# Shaping an antibody interface against TrpR YerC/YecD

The target is TrpR YerC/YecD from Bacillota: MGKKIRTEAVDHLFDGILSLKTKEECYLFFEDVCTINELLSLSQRFEVAKMLMDKRTYLDISEKTGASTATISRVNRSLNYGNDGYEMVFQRLEEQKKESKE

The starting binder is an antibody Fv: VH: EVQLLESGGGLVQPGGSLRLSCAASGFTFSEYIMSWVRQAPGKGLEWVSSIKPDGNVTYYADSVKGRFTISRDNSKNTLYLQMNSLRAEDTAVYYCARAVDGGNLRYSGMGVWGQGTTVTVSS VL: QAVLTQPASLSASPGASASLTCTLRSGVLNRYISVYWYQQKPGSPPQYLLRYQSDSDKQQGSGVPSRFSGSKDASANAGILLISGLQSEDEADYYCMIRYDLQHVFGGGTKLTVL

This is the structural model for those sequences.
């Protein structure tokens, strides 16, 4: 359960994240804050979620991303029964593709 | 047979409060996302609020945020809507609705509807 | 703020087809968005008809005849409800709904008349 994660310190971190304006600024900040493995793990879960939303099989996802079946299953649970974070973000990213394409 | 039975509607003055109830039967209530949807007289449907199966996450339309509170009691198979600071524009039939695919957020649209309870906010 | 626009009314003859549109005015009706369709007859609550996201991700409501079907028109940024073989009992109000930006958004509804 993540109920104790809503702290003043975490809010402050998110204020910092929301101040970032470009992808390069995200790299600069997250490379300082995260270990390499932490950042790559986050990106792996993000790609797993995208492929799950695209209805790809666990086998295809594992081969493409290197994620374990346990990781894929946990991401799938969050995607379907979590807090809508993945769906919200991926819908917004789809809108950005349309708008930036000419 | 899946049934949703709303109650608690009535006449209330602006600024007043009401609490709506929805008694559920014929399915495992605790496994489903539940919603309130309203319809003003002669108007279309407007989503009001939704709640996850365990009650830990709630969603609200902007028009009711801060005034209405959705809740559930899974031991009583009952959904609630506490409505505070009521306005004339809150006048509507309020429907209780069960999601199409249990607790699955990807497919959380309304599948089964109650008969509705009428709320009238008038001076 | 998402807005779904539906024509206020539509008329069609018995046995013909009716194509009801549901246009998203702000944002993109993309491949991740399900369009839900509801039928409402006077004095009754709405009833779920179907959901369409893609040809591989759709659901017919319980007891809803196969002559009701959903699709999307990407060029019009719209969901579509097709009713073929129209019957007099299909005369009703029809609403579309999507989940967008953590909210459920209904269209304004279309009154279908079968003459």
């Amino acid at each position: 359960m993540g109920k104790k994660i809503r702290t003043e310190a975490v809010d402050h971190l998110f204020d910092g994240i929301l101040s970032l304006k470009t992808k390069e600024e995200c790299y600069l900040f997250f490379e300082d804050v995260c270990t390499i493995n932490e950042l790559l793990s986050l990106s792996q879960r993000f790609e797993v979620a995208k492929m799950l939303m695209d209805k790809r099989t666990y086998l295809d996802i594992s081969e493409k991303t290197g994620a374990s079946t346990a990781t894929i299953s946990r991401v799938n649970r969050s995607l379907n029964y979590g807090n809508d974070g993945y769906e919200m973000v991926f819908q917004r990213l789809e809108e950005q593709k349309k708008e930036s394409k000419e | 047979e899946v049934q949703l039975l709303e109650s608690g509607g009535g006449l209330v003055q602006p600024g007043g409060s009401l609490r709506l109830s929805c008694a559920a039967s014929g399915f495992t209530f605790s496994e489903y996302i539940m919603s309130w949807v309203r319809q003003a007289p002669g108007k279309g449907l407007e989503w009001v609020s939704s709640i996850k199966p365990d009650g830990n996450v709630t969603y609200y339309a902007d028009s009711v945020k801060g005034r209405f509170t959705i809740s559930r009691d899974n031991s009583k198979n009952t959904l609630y809507l506490q409505m505070n600071s009521l306005r004339a524009e809150d006048t509507a039939v309020y429907y209780c609705a069960r999601a199409v695919d249990g607790g699955n957020l990807r497919y959380s649209g309304m599948g089964v509807w109650g008969q509705g309870t009428t709320v009238t906010v008038s001076s | 703020q998402a807005v779904l626009t539906q024509p206020a009314s539509l008329s069609a003859s018995p046995g013909a087809s009716a194509s009801l549109t549901c246009t998203l005015r702000s944002g993109v009706l993309n491949r991740y968005i399900s369009v839900y369709w509801y039928q409402q007859k006077p004095g009754s609550p709405p009833q779920y008809l179907l959901r369409y996201q893609s040809d591989s991700d759709k659901q017919q409501g319980s007891g809803v005849p196969s002559r009701f079907s959903g699709s999307k028109d990407a060029s019009a940024n719209a969901g579509i409800l097709l009713i073929s073989g129209l019957q007099s009992e299909d005369e009703a109000d029809y609403y579309c709904m999507i989940r967008y930006d953590l909210q459920h958004v209904f269209g304004g509804g279309t009154k279908l008349t079968v003459l």

The site spans target residues K50 to K55, a stretch from L79 through the G82–D84 loop, and a helix running from E87 to K98. Binder residues are marked HC (heavy chain) or LC (light chain) and numbered sequentially along each chain; unmarked residues belong to the target. All structures and effects on binding come from computation, not measurement. Each step alters the parent sequence, meaning the best variant so far.

## The heavy chain near N80 and Y81

Problem: HC V57 only grazes N83, and HC G103 grazes N80 and Y81. What does HC V57→Q/G103→W do?

Solution: The pair is computed to be neutral, and the parent sequence stays. Both new residues remain at the fringe, while HC N104, HC L105 and HC R106 lose some packing. The added bulk apparently finds nothing to fill.

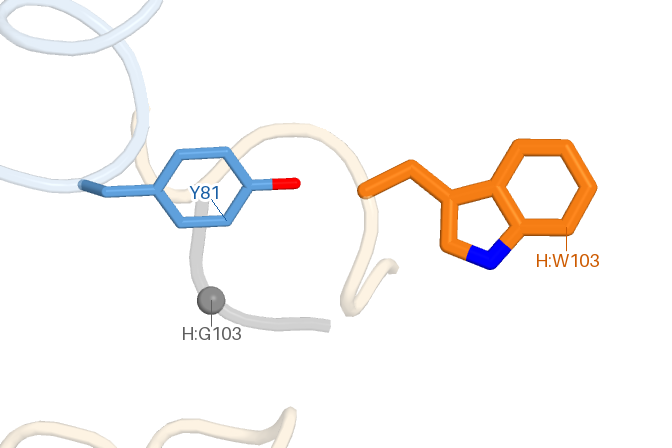
HC G103→W beside Y81, with the old binder laid onto the new pose, the old residue gray, the new one orange and the target blue. Throughout, dashed lines are the polar contacts of just the one model drawn; only those that persist from model to model count as bonds in the text.

## The light chain at E95 and D84

Problem: LC V28 rests against E95 and K98, and LC L102 against D84 and M88. How does LC V28→T/L102→R fare?

Solution: This step is computed to be favorable, and both swaps are kept. LC T28 hydrogen-bonds to E95 through backbone and side chain, and LC R102 forms a salt bridge with D84. Elsewhere, HC R106 gains a bond to the M53 backbone, while LC Y32 and LC D57 lose polar links to D54 and K55. Polar groups plausibly suit the acidic partners, but this step cannot apportion the credit.

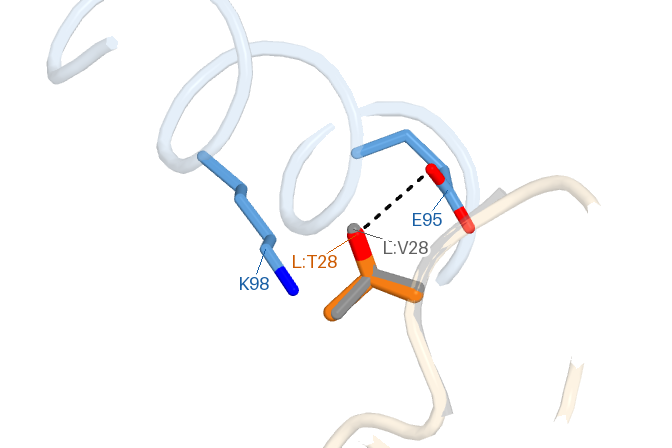
LC V28→T with target E95 and K98.

## Around the D84 loop

Problem: HC S108, in CDR-H3, has no steady contact with the target. What follows from HC S108→H?

Solution: The swap is computed to be strongly favorable and joins the parent sequence. The histidine merely brushes D84, but HC K52 gains a salt bridge to D84, a hydrogen bond to the N80 backbone and packing against Y81. HC N104 loses its packing, and HC L105 a backbone bond. The benefit may be indirect, with histidine helping to seat the lysine.

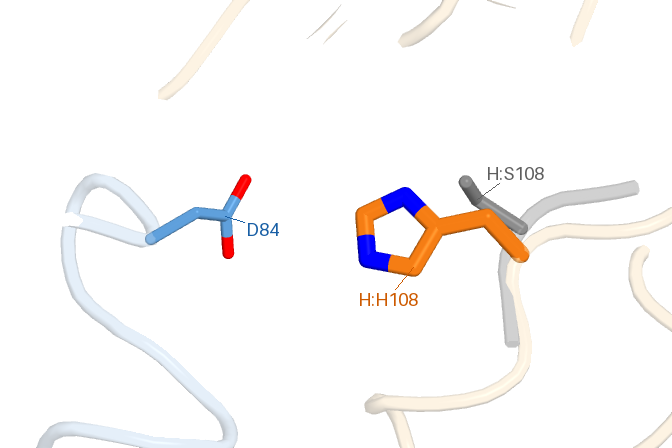
HC S108→H with target D84.

Problem: HC K52 bonds to the N80 and G82 backbones, lies against Y81 and pairs with D84. HC R106 bonds to the L52 backbone and touches L79. What is the effect of HC K52→F/R106→V?

Solution: It is computed to be strongly unfavorable, and neither swap is kept. No reliable bound arrangement emerges, so new contacts cannot be read. Losing charged hydrogen-bond donors is a possible cause, though either position could be responsible.

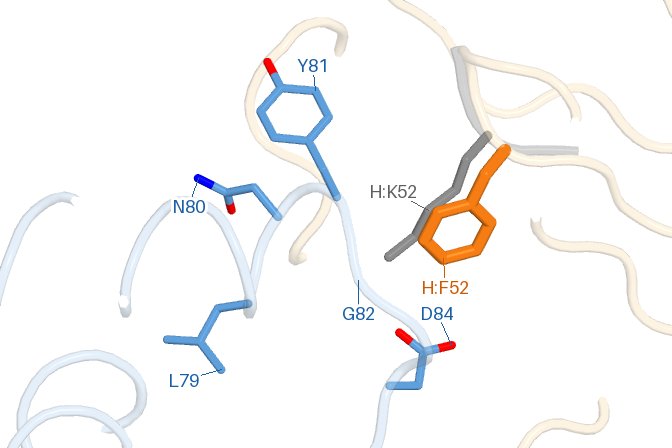
HC K52→F with target L79, N80, Y81, G82 and D84.

## CDR-L3 at E95

Problem: LC Y100 hydrogen-bonds to E95. How does LC Y100→K compare?

Solution: Lysine is computed to be favorable and is carried forward. It makes a salt bridge with E95, and LC Y32 gains packing and a backbone hydrogen bond with Q91. A flexible cation probably complements the glutamate better than a neutral hydroxyl does.

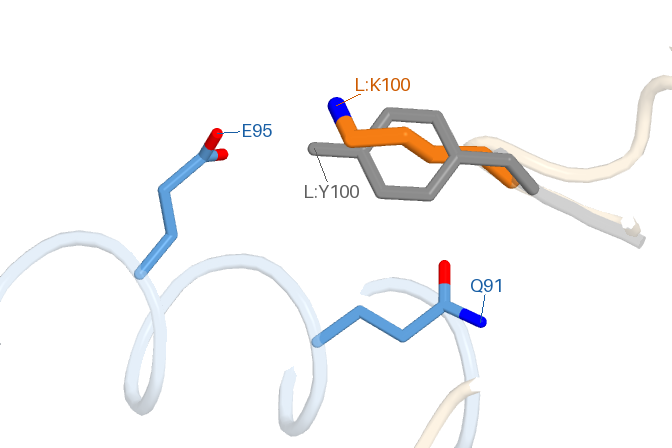
LC Y100→K with target Q91 and E95.

## The heavy chain from L79 to N83

Problem: HC V57, in CDR-H2, lightly touches Y81, G82 and N83. What happens with HC V57→L?

Solution: The result is computed to be unfavorable, so valine stays. Leucine does settle against G82 and N83, which leaves the decline unexplained by the contacts. More packing need not mean better predicted binding.

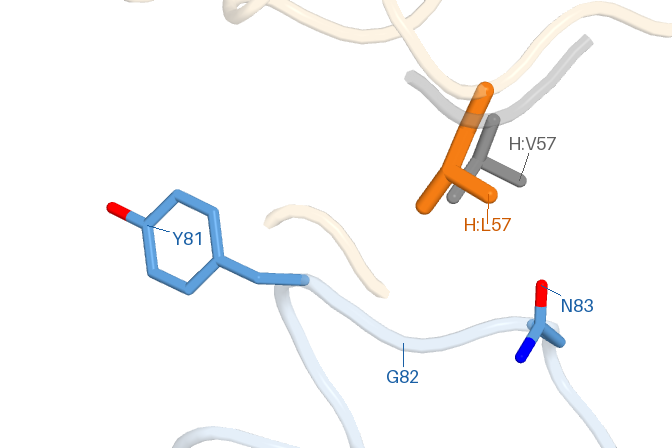
HC V57→L with target Y81, G82 and N83.

Problem: In the present parent sequence, HC R106 leans on L79. What does HC R106→V do alone?

Solution: It is computed to be neutral and is not adopted. Valine also meets L79, while K55 trades its contacts with LC D57 for a hydrogen bond to HC Y107. The arginine's charge seems dispensable, which points to HC K52→F as the likelier cause of the earlier pair's decline.

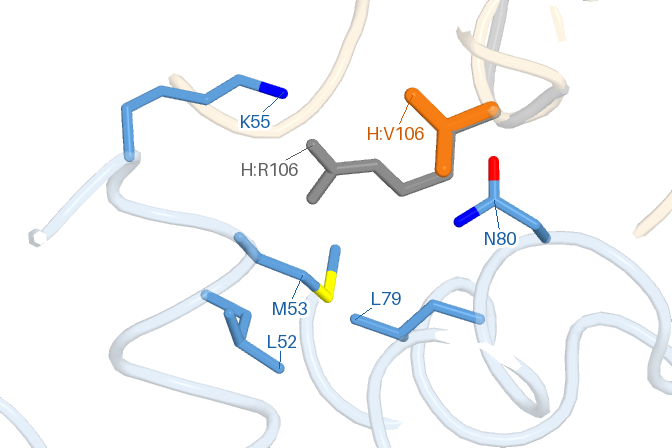
HC R106→V with target L52, M53, K55, L79 and N80.

## CDR-L1 against the helices

Problem: LC T28 touches E95 and K98, with a backbone bond to E95. LC Y32 nestles among M53, F90, Q91 and E94, with a backbone bond to Q91. How does LC T28→I/Y32→F turn out?

Solution: Computed to be strongly unfavorable, this step is dropped. LC I28 keeps the threonine's contacts, whereas LC F32 loses Q91 and touches D54. HC K52 also loses its D84 salt bridge, N80 bond and Y81 packing, bonding to the Y81 backbone instead. Removing both hydroxyls may shift the whole Fv, but neither swap is isolated.

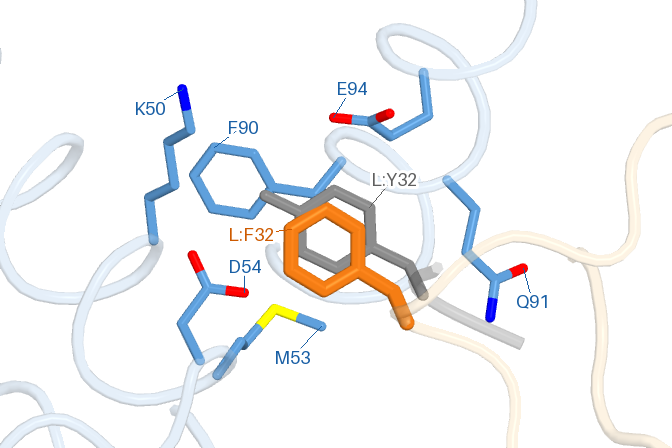
LC Y32→F with target K50, M53, D54, F90, Q91 and E94.

## Both chains at N83 and D84

Problem: HC H108 now hydrogen-bonds to D84, while LC R102 bonds to the N83 backbone and touches M88. What comes of HC H108→Y/LC R102→L?

Solution: Together they are computed to be neutral, leaving the parent sequence unchanged. HC Y108 still bonds to D84, LC L102 lies against D84 and M88, and HC Y59 picks up the N83 backbone. The replacements seem to cover similar ground, although opposing effects could be cancelling.

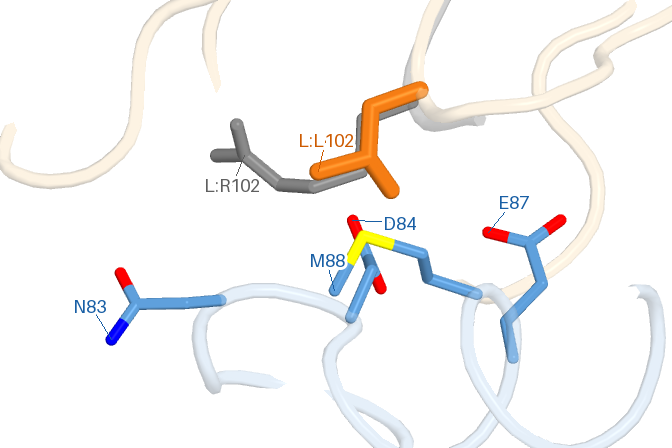
LC R102→L with target N83, D84, E87 and M88.

## CDR-L1 at E95 and K98

Problem: LC T28 sits against E95 and K98, its backbone bonded to E95. What does restoring the starting residue, LC T28→V, do?

Solution: The reversal is computed to be unfavorable, and threonine remains. Valine scarcely reaches E95, and backbone bonds from HC L105 to N80 and LC D101 to Q91 vanish, despite some new heavy-chain contacts. Since the two side chains are similar in shape, the hydroxyl may help position the loop, though isoleucine holds the local contacts without one.

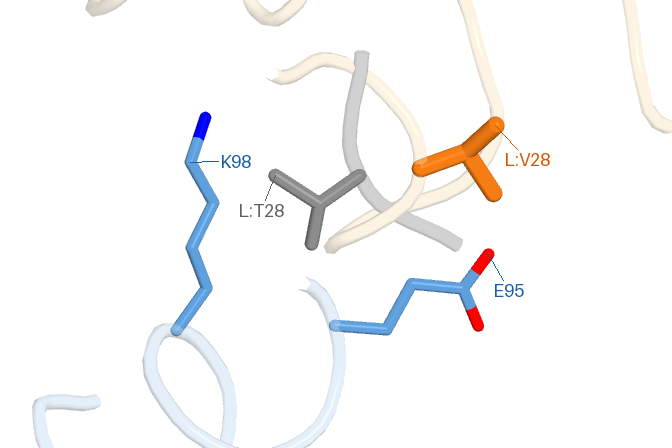
LC T28→V with target E95 and K98.

## The heavy chain from N80 to D84

Problem: HC K52 engages the N80 and G82 backbones, Y81 and the charge of D84. How does HC K52→V fare?

Solution: Valine is computed to be strongly unfavorable, so lysine is retained. Only the Y81 packing survives at this position. HC Y59 loses its bond to D84 and HC L105 its hold on N80, while neighbors gather around Y81. The loop probably needs a long, positive side chain that reaches both backbone carbonyls and the carboxylate, which would also fit the phenylalanine result.

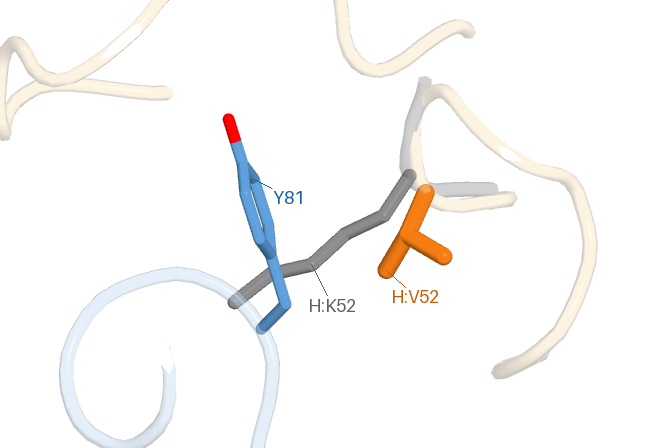
HC K52→V with target Y81, the old binder laid onto the new pose.

Problem: HC N104 just brushes N80. What is the effect of HC N104→Q?

Solution: The longer amide is computed to be neutral and is not kept. It skims K55 and N80, and HC P53 comes against Y81. Neither amide appears to find a firm partner.

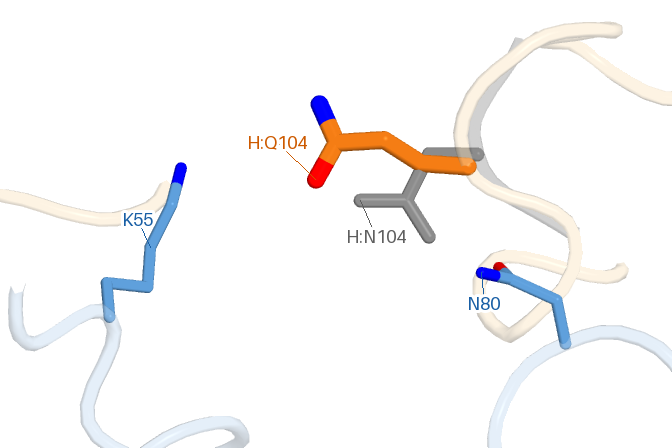
HC N104→Q with target K55 and N80.

## Along CDR-L1 and CDR-H3

Problem: LC S26 makes no lasting target contact. What does LC S26→Y change?

Solution: The step is computed to be neutral, and serine stays. Tyrosine makes no steady contact either, presumably because the position lies too far from the target.

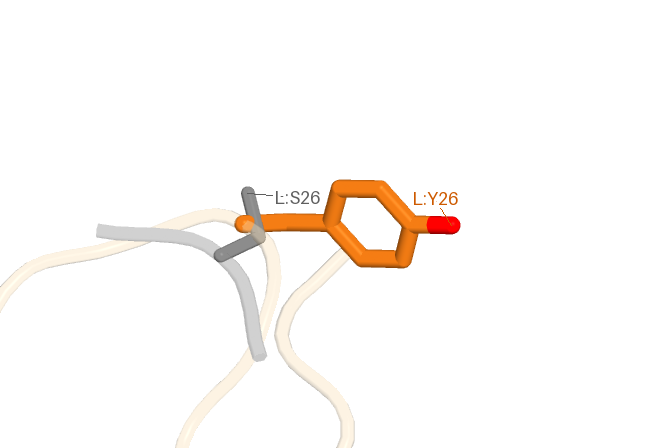
LC S26→Y, with no target residue near enough to draw.

Problem: HC L105 rests on N80 and Y81 and bonds to N80 through its backbone. How does HC L105→R compare?

Solution: Arginine is computed to be neutral, so the parent sequence stands. It keeps only the N80 packing, but HC R106 gains hydrogen bonds to N76 and N80. These may offset the losses.

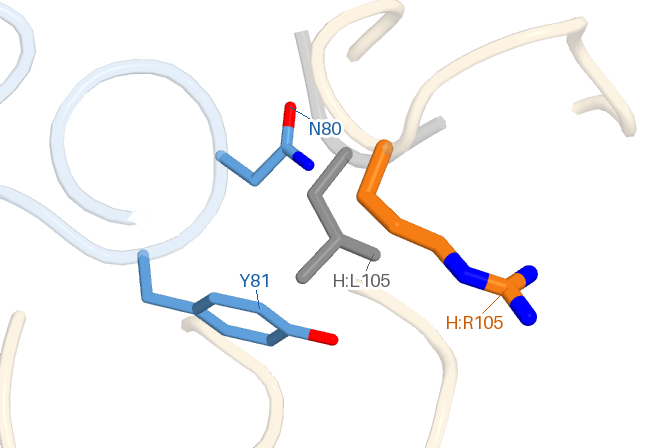
HC L105→R with target N80 and Y81.

Problem: LC S26 still has no stable partner on the target. What happens with LC S26→R?

Solution: This swap is computed to be neutral and is left out. Like tyrosine, arginine finds no steady contact, suggesting that the acidic helix is beyond its reach.

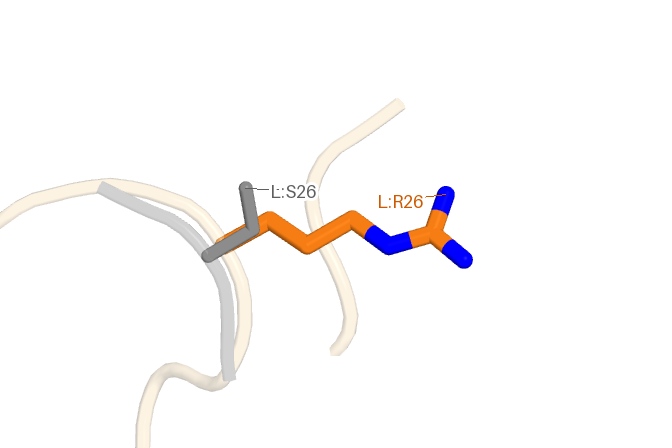
LC S26→R, with no target residue close enough to show.

## What the target wants from a binder

The best variant carries HC S108→H and LC V28→T/Y100→K/L102→R. It is computed to be strongly favorable relative to the start, with a confidently predicted interface.

Its sequence is: VH: EVQLLESGGGLVQPGGSLRLSCAASGFTFSEYIMSWVRQAPGKGLEWVSSIKPDGNVTYYADSVKGRFTISRDNSKNTLYLQMNSLRAEDTAVYYCARAVDGGNLRYHGMGVWGQGTTVTVSS VL: QAVLTQPASLSASPGASASLTCTLRSGTLNRYISVYWYQQKPGSPPQYLLRYQSDSDKQQGSGVPSRFSGSKDASANAGILLISGLQSEDEADYYCMIRKDRQHVFGGGTKLTVL

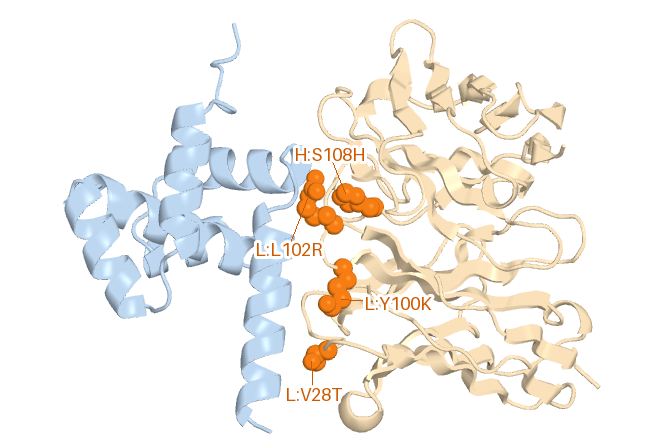
The whole final complex, with the target pale blue, the binder pale orange and side chains that differ from the start as orange spheres.

At the N80–D84 stretch, the predictions favor lysine at HC 52, supported by hydrogen bonds to D84 from HC Y59 and a polar ring at HC 108. Histidine serves there, and tyrosine may too, though it appears only alongside another swap.

Along the E87–K98 helix, they favor lysine at LC 100 facing E95 and threonine over valine at LC 28, with LC Y32 retained among M53, F90 and Q91. Salt bridges from LC R31, LC D57, LC R99 and LC D101 complete the modelled interface, although no step tests them. Arginine at LC 102 has no separately established advantage.

The predictions argue against hydrophobic replacements for HC K52, against removing the LC T28 and LC Y32 hydroxyls together, and against leucine at HC 57. The single swaps at HC 104, HC 105, HC 106 and LC 26 make little computed difference. Overall, they favor well-placed positive charges and hydrogen-bond donors near D84 and E95 over extra bulk at the rim.